Biochemist: The target is a Tudor-knot domain-containing protein from Strongyloidea: MGAKKDMKKYEVNEKVLCKHGQYYYEAKIIEIAEEDGETVYIVHYQGWHKRYDERITASETAEMFLPFTEENVARCKVGLVTFVIM

The starting antibody Fv, numbered sequentially along each chain, is: VH: EVQLVESGGDLVKPGGSLKLSCAASGFIPEPMTMSWVRQTPDKRLEWVATIVLKDGETYYPDTVKGRFTISRDNAKNTLYLQMSSLKSEDTAMYYCTRGGGILVGFIDTMYYWGQGTSVTVSS VL: NIMMTQSPSSLAVSAGEKVTMNCKSSQSLLEEDDDINYLAWYQQKPGQSPKLLIYWASTRASGVPDRFTGSGSGTDFTLTISSVQTEDLAVYYCHQDYDGEYLTFGGGTKLEIK

Computed backbone of the complex, before any changes:
């Protein structure tokens, strides 16, 4: 069984930790679109200029998003730790 | 550790040209912008140029647009400010600045500053 | 273009006193998509380069003492020093970077210790 059945659906204004380069940063989903039959999330990194907003497809979310939890936020908000999902 | 060292400041005549350099040291995995900020003799701070490292876009205030050009050399990890058609009001201490990256949540906040290089435009 | 106005231009206080200085922008610095004000405060001690104190209007940079407090939103911002120390002698600048394409500093507030 593949993990693709475990994709979470996200909502506008939902906070996530979103991967940029090698690290995860606090971000918010500001728009949801559909392109070529796939959901696309537009994310805004909190405190970054809008030029850095990114488009994340639903299939990419397993790698690109982490749950926005106190534990994950604390580890990522320190800003120096790569969080690996096991 | 990030360090910024400016050089190339000098005394020049009005209408002259000057190229400032900023040597950056340290590995910075996600630097987003670098900028030049000047401090005039009356202690006012004025932003004069920004380069966005991701795509090379550049920004200038109207006071220097068309006269100043910010650029970088990634191989040498060096930022430049080419100044031309210099005026007496360009007299200032010129600082090189860089965003804080991962260390500051807002990655483009001017966190790192050099010690400055002095430019005097006088007849 | 966003203009930044600081007041007062200078003040003098005794060590241990509370200091408040103000910064006003000609346009809102609040980005509604993240609820963050793109306003920073810098400290410049005599003979030194500017040093970041506060970003996002109220977040202290690493290593900045907790006697420094930034507050405000939109167009009106305040830097407060709860108990001034002699090493706080400096000029304080506010700075906006709302869109990353046009950046401005306030004129500065010079703090002197009696």

Structural biologist: Every structure and binding outcome here is predicted, not measured.

Biochemist: Where does a candidate with heavy M32→L, T33→S and F106→Y stand against the starting design?

Structural biologist: Ahead in predicted binding, so it becomes the running best. In CDR-H1, heavy L32 still packs against target W48 and Y52, leaves H20 and gains a backbone hydrogen bond to Y52; heavy S33 only grazes Y52. In CDR-H3, heavy Y106 rests on target Y25 and hydrogen-bonds through its backbone to W48, which phenylalanine merely brushed. Better engagement of these aromatics may help, but no substitution is isolated.

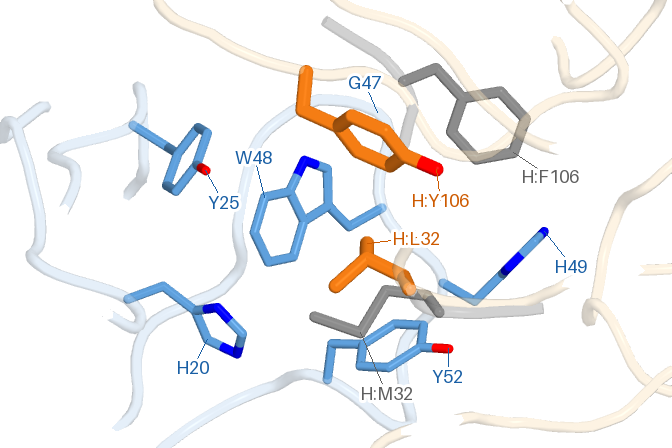
Heavy M32→L and F106→Y near target Y25, W48 and Y52, with old side chains gray, new ones orange and target residues blue. Here and below, any dashes link polar atoms that lie close in one sampled model; the description keeps to bonds found in a majority of the models.

Biochemist: Does heavy L103→G improve binding?

Structural biologist: No, it's predicted to be roughly neutral, and the running best stays. The CDR-H3 leucine's packing against target K77 disappears, so that contact seems dispensable.

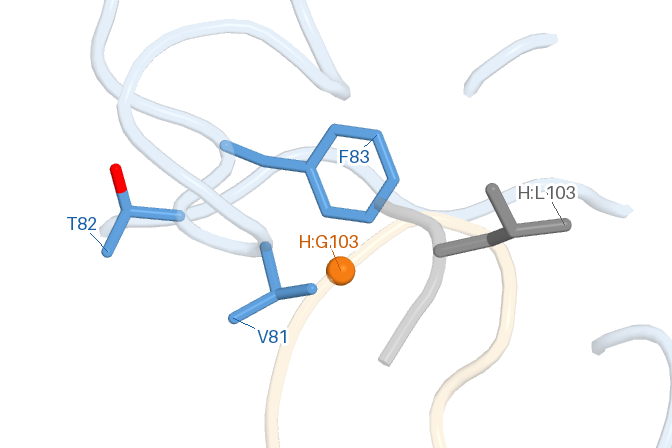
Heavy L103→G near target V81, T82 and F83, with the old binder overlaid on the new pose.

Biochemist: How would you tag light D34→T: better, worse or tie?

Structural biologist: Far worse, as modelled. This CDR-L1 aspartate hydrogen-bonds to target H44, Q46 and the backbone of G47. Threonine hardly reaches H44, and neighbouring light D33 loses packing too. The carboxylate probably anchors the loop.

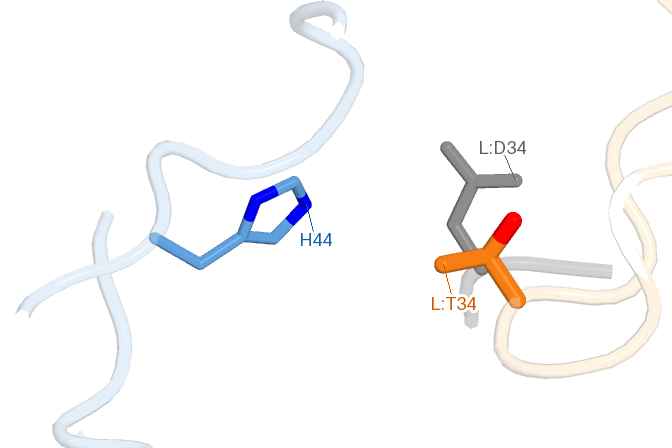
Light D34→T beside target H44, with the old binder overlaid on the new pose.

Biochemist: Does heavy L32→I reduce binding?

Structural biologist: Yes, sharply, in the prediction. Isoleucine still packs against target W48 and Y52, but the backbone hydrogen bond to Y52 goes. Branching next to the backbone may fit poorly here.

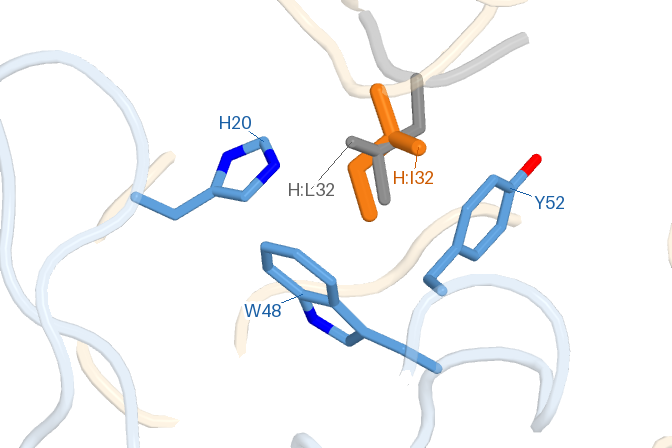
Heavy L32→I among target H20, W48 and Y52.

Biochemist: What would you anticipate from heavy Y59→R?

Structural biologist: A large predicted decline. The CDR-H2 tyrosine hydrogen-bonds to target R51 and lies against it. Arginine puts a second positive charge there, and the pose shifts, plausibly through repulsion.

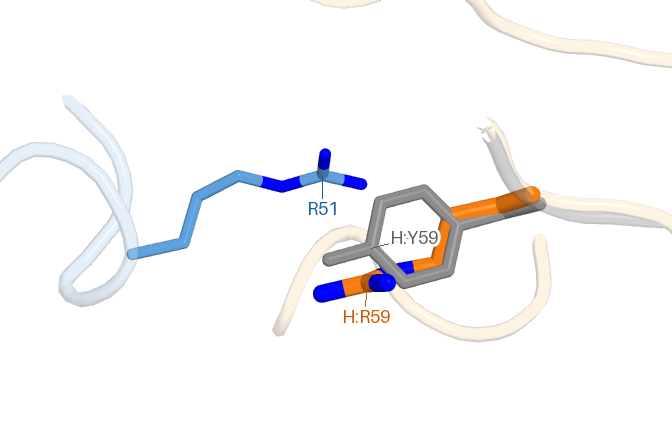
Heavy Y59→R beside target R51, with the old binder overlaid on the new pose.

Biochemist: Where does heavy G101→K stand relative to the running best?

Structural biologist: Ahead in predicted binding, and it is carried forward. Glycine makes no lasting contact, whereas lysine reaches from CDR-H3 to target Y23 and Y25. Its long hydrocarbon stem and charged tip both suit aromatic rings, which may explain the gain.

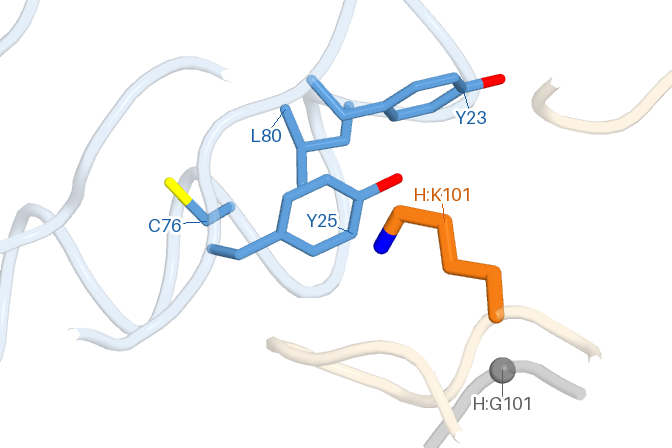
Heavy G101→K near target Y23, Y25, C76 and L80.

Biochemist: Does combining heavy Y106→G with light Y38→F, D99→W and G100→A improve binding?

Structural biologist: No, predicted binding is much worse. Heavy G106 has no ring to pack against target Y25 and W48. Light F38, lacking the hydroxyl, loses the hydrogen bond to target W48's backbone, along with packing on G47 and W48. Light A100 trades a backbone hydrogen bond to target H49 for packing, while light W99 only skims H49. The blame can't be divided.

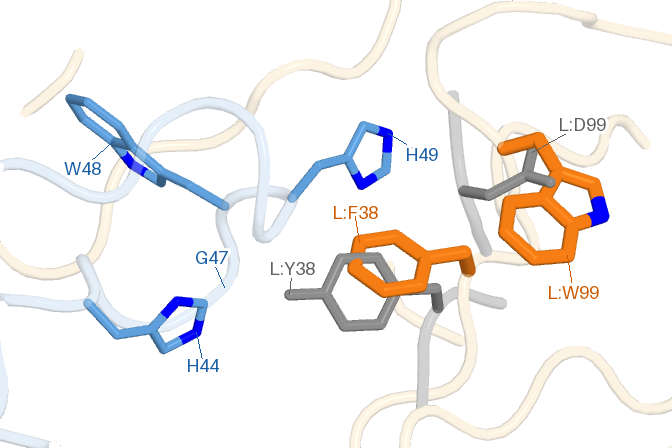
Light Y38→F and D99→W near target H44, G47, W48 and H49.

Biochemist: Better, worse or tie for heavy L32→Y, Y59→L, L103→F and D108→A together?

Structural biologist: Far worse, by prediction. Heavy Y32 reaches target H20 but loses the backbone hydrogen bond to Y52. Heavy L59 cannot hydrogen-bond to target R51, and heavy D55's salt bridge to R51 also goes. Heavy F103 still meets target K77, and heavy 108 remains marginal. The loosened hold on R51 and Y52 is a likely contributor.

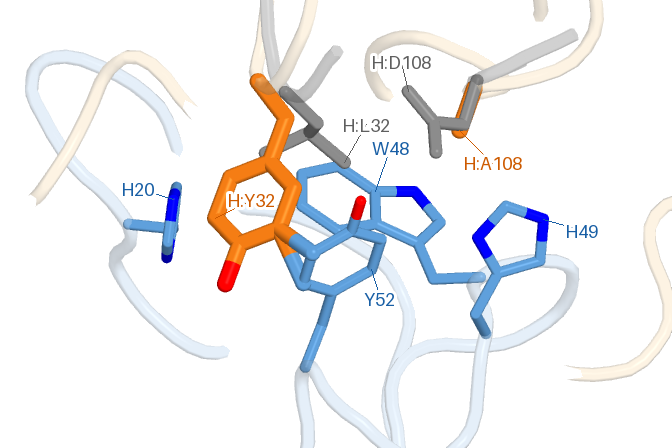
Heavy L32→Y and D108→A near target H20, W48, H49 and Y52.

Biochemist: Does heavy M110→F with light D33→N reduce binding?

Structural biologist: No, predicted binding holds, and the running best is unchanged. Heavy 110 makes no steady contact either way. Light N33 keeps the backbone hydrogen bond to target K28, and neutralizing the side chain removes both a salt bridge to K50 and a like-charge encounter with D53. Those effects may cancel.

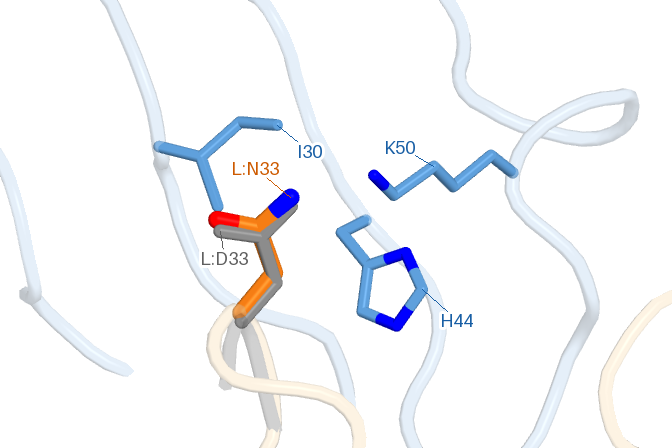
Light D33→N near target I30, H44 and K50.

Biochemist: What would you expect from light D99→W alone?

Structural biologist: A decline in modelled binding. Both residues just brush target H49 from CDR-L3, so the large ring adds little. The contacts don't explain the loss.

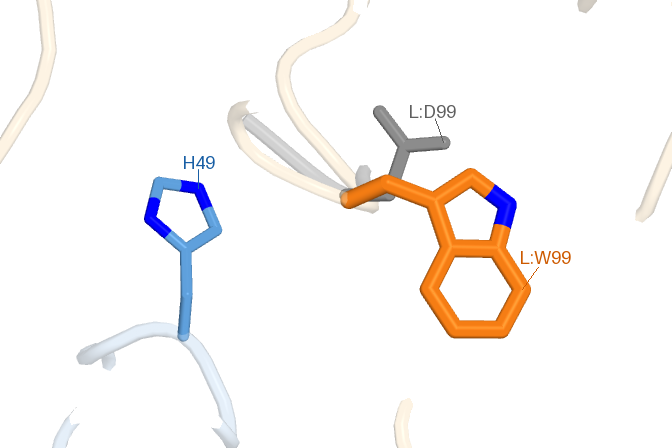
Light D99→W beside target H49.

Biochemist: How does heavy V52→I compare with the running best?

Structural biologist: Level in the prediction, so valine stays. The slightly larger CDR-H2 side chain keeps its packing against target R51 and loses that against Y52, apparently at little cost.

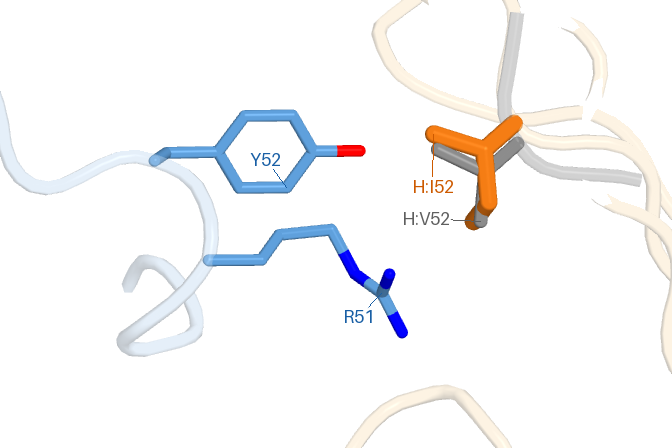
Heavy V52→I beside target R51 and Y52.

Biochemist: Do heavy V52→I and L103→G with light E32→S and D33→N improve binding?

Structural biologist: Yes, in the model, and all four enter the running best. Heavy I52 and light N33 behave as before. Heavy G103 gives up packing against target K77, while neighbouring heavy V104 gains target L17. Light 32 has no steady contact before or after. Three of these appeared in ties, so the gain could come from light S32 or from the combination.

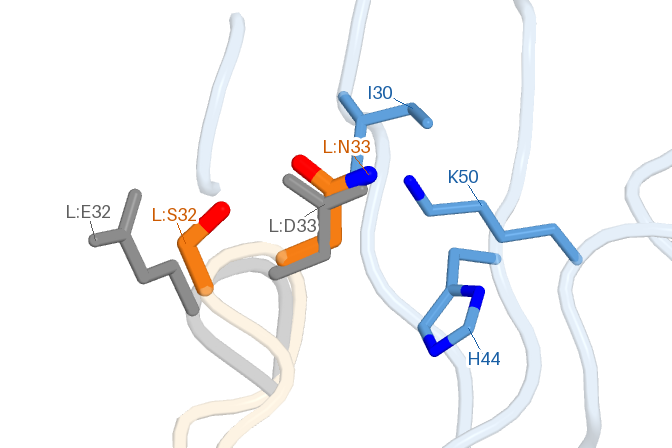
Light D33→N and E32→S near target I30, H44 and K50.

Biochemist: Is heavy L32→F better, worse or a tie?

Structural biologist: Worse, as predicted. The ring adds target H20 to W48 and Y52, but the backbone hydrogen bond to Y52 is lost, as is heavy K54's hold on target R51 and Y52. The extra bulk may push neighbouring contacts apart.

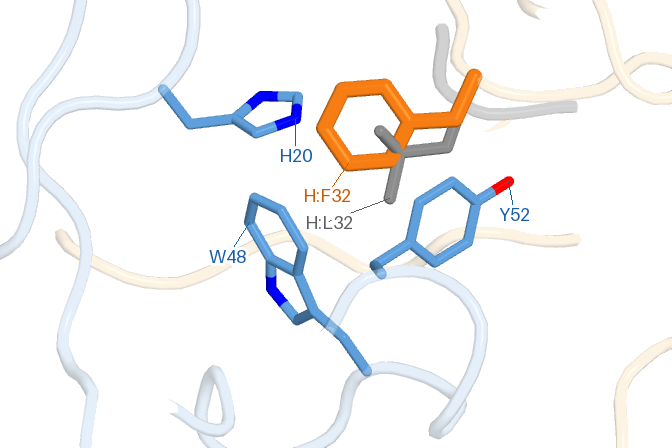
Heavy L32→F among target H20, W48 and Y52.

Biochemist: Does heavy L32→I with light N33→M, G100→D and E101→Q reduce binding?

Structural biologist: Yes, it lowers predicted binding. Light M33 preserves asparagine's contacts. The salt bridge to target R51 moves from light 101 to light D100, but target H49 loses hydrogen bonds from light 100, light D97 and heavy D108, which may matter. Heavy I32 keeps its backbone bond to target Y52 here, so bond loss isn't inevitable with isoleucine, although it remains a suspect.

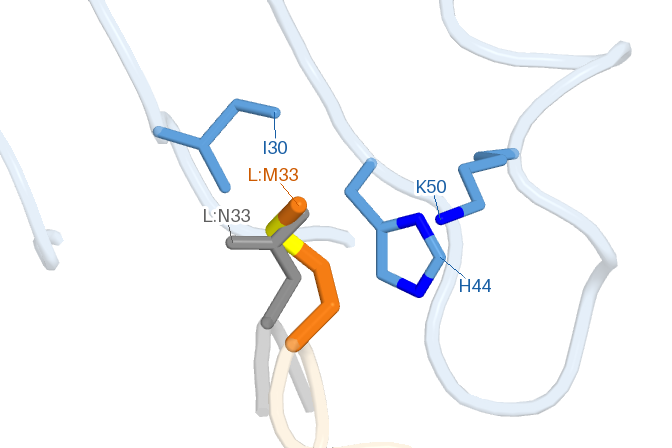
Light N33→M near target I30, H44 and K50.

Biochemist: What do you anticipate for heavy E30→D?

Structural biologist: Essentially no predicted change, and it isn't kept. Neither acidic side chain in this CDR-H1 position makes steady contact with the target.

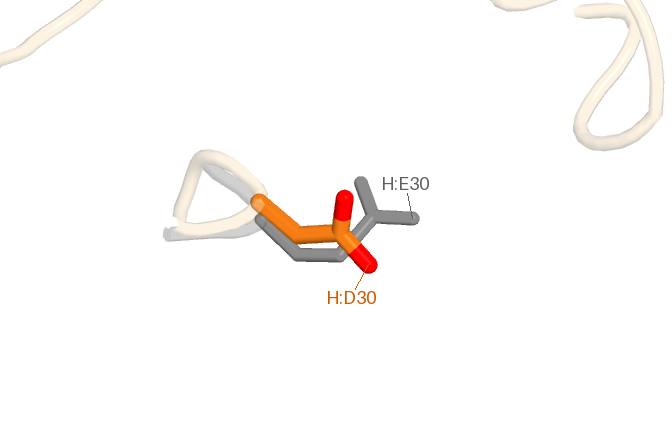
Heavy E30→D, with no target residue close enough to draw.

Biochemist: Where does the candidate with heavy I102→V and G105→Y stand?

Structural biologist: Ahead in computed binding, making it the running best. Heavy G105 only grazes target Y25, whereas tyrosine hydrogen-bonds to E26 and packs against E26 and Q46. A ring with a hydroxyl suits that polar surface. Heavy 102 has no steady contact either way, so tyrosine is the likelier cause, though the pair isn't separated.

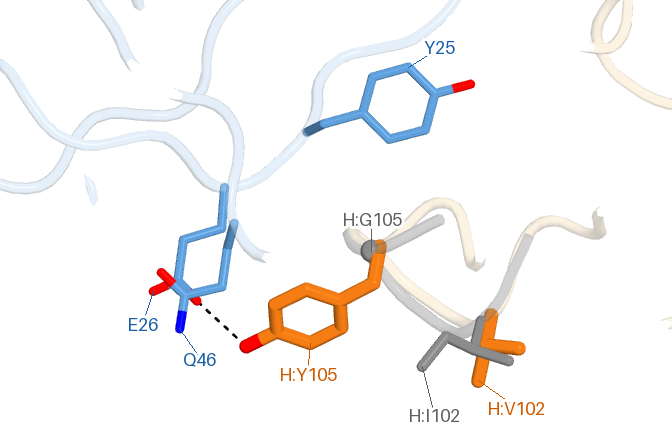
Heavy G105→Y and I102→V near target Y25, E26 and Q46.

Biochemist: Does heavy S33→Y improve binding?

Structural biologist: No, it makes predicted binding worse. Serine skims target Y52, and tyrosine adds only a glancing contact with H49. Meanwhile heavy K54 and D55 lose their bonds to target R51, suggesting that the ring crowds CDR-H2.

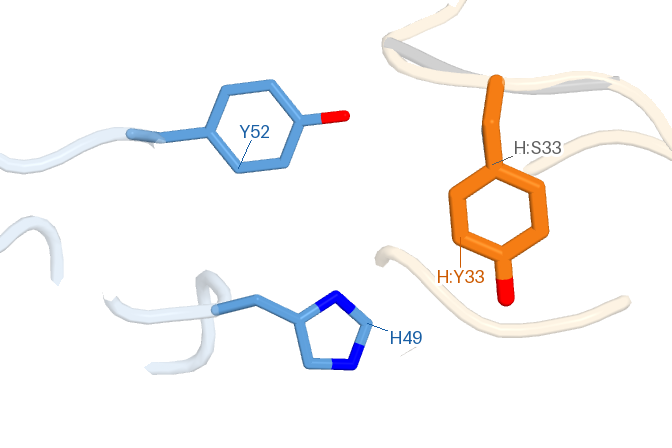
Heavy S33→Y near target H49 and Y52.

Biochemist: How would you tag heavy K54→L, Y105→G, I107→T and M110→F together?

Structural biologist: Worse in predicted binding. Heavy L54 still packs against target Y52 but loses lysine's hydrogen bond to the R51 backbone. Heavy G105 surrenders target E26 and Q46. Heavy 107 and 110 make no steady contact before or after, so the first two substitutions are the likelier causes.

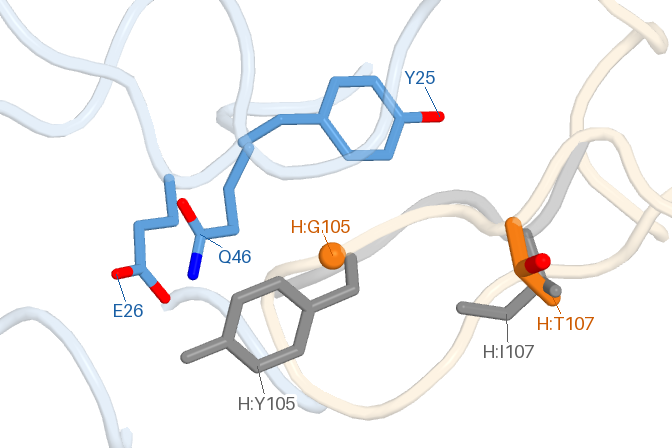
Heavy Y105→G and I107→T near target Y25, E26 and Q46.

Biochemist: Which design is best overall?

Structural biologist: The one that added heavy I102→V and G105→Y. It also carries heavy M32→L, T33→S, V52→I, G101→K, L103→G and F106→Y, with light E32→S and D33→N. Its modelled interface is confident, and its predicted binding is far better than the starting design's.

Its sequence is: VH: EVQLVESGGDLVKPGGSLKLSCAASGFIPEPLSMSWVRQTPDKRLEWVATIILKDGETYYPDTVKGRFTISRDNAKNTLYLQMSSLKSEDTAMYYCTRGGKVGVYYIDTMYYWGQGTSVTVSS VL: NIMMTQSPSSLAVSAGEKVTMNCKSSQSLLESNDDINYLAWYQQKPGQSPKLLIYWASTRASGVPDRFTGSGSGTDFTLTISSVQTEDLAVYYCHQDYDGEYLTFGGGTKLEIK

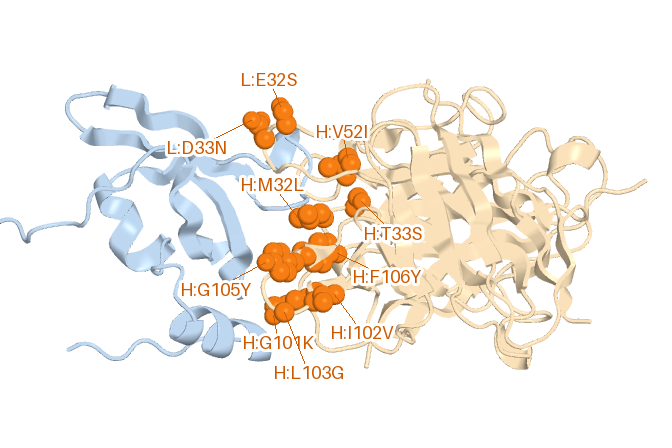
The final complex, with the target pale blue, the binder pale orange and side chains that differ from the start as orange spheres.

Biochemist: What does this target want from a binder?

Structural biologist: The predictions favor a close fit to its aromatic residues: leucine at heavy 32 against target W48 and Y52, lysine at heavy 101 against Y23 and Y25, and tyrosine at heavy 106 against Y25 and W48. Heavy Y105 adds target E26 and Q46, while heavy V104 packs against L17 and the helix bearing V73, C76 and K77.

They also favor hydrogen bonds along the target's H44 to H49 stretch, from aspartate at light 34, tyrosine at light 38 and the backbones of light D97 and G100. Target R51 takes acidic partners at heavy D55, heavy E57 and light E101, plus hydrogen bonds from heavy Y59 and K54.

The models argue against positive charge at heavy 59, isoleucine or aromatic rings at heavy 32, bulky rings at heavy 33 or light 99, and threonine at light 34. Heavy 30, 52 and 103 tolerate the substitutions tried singly.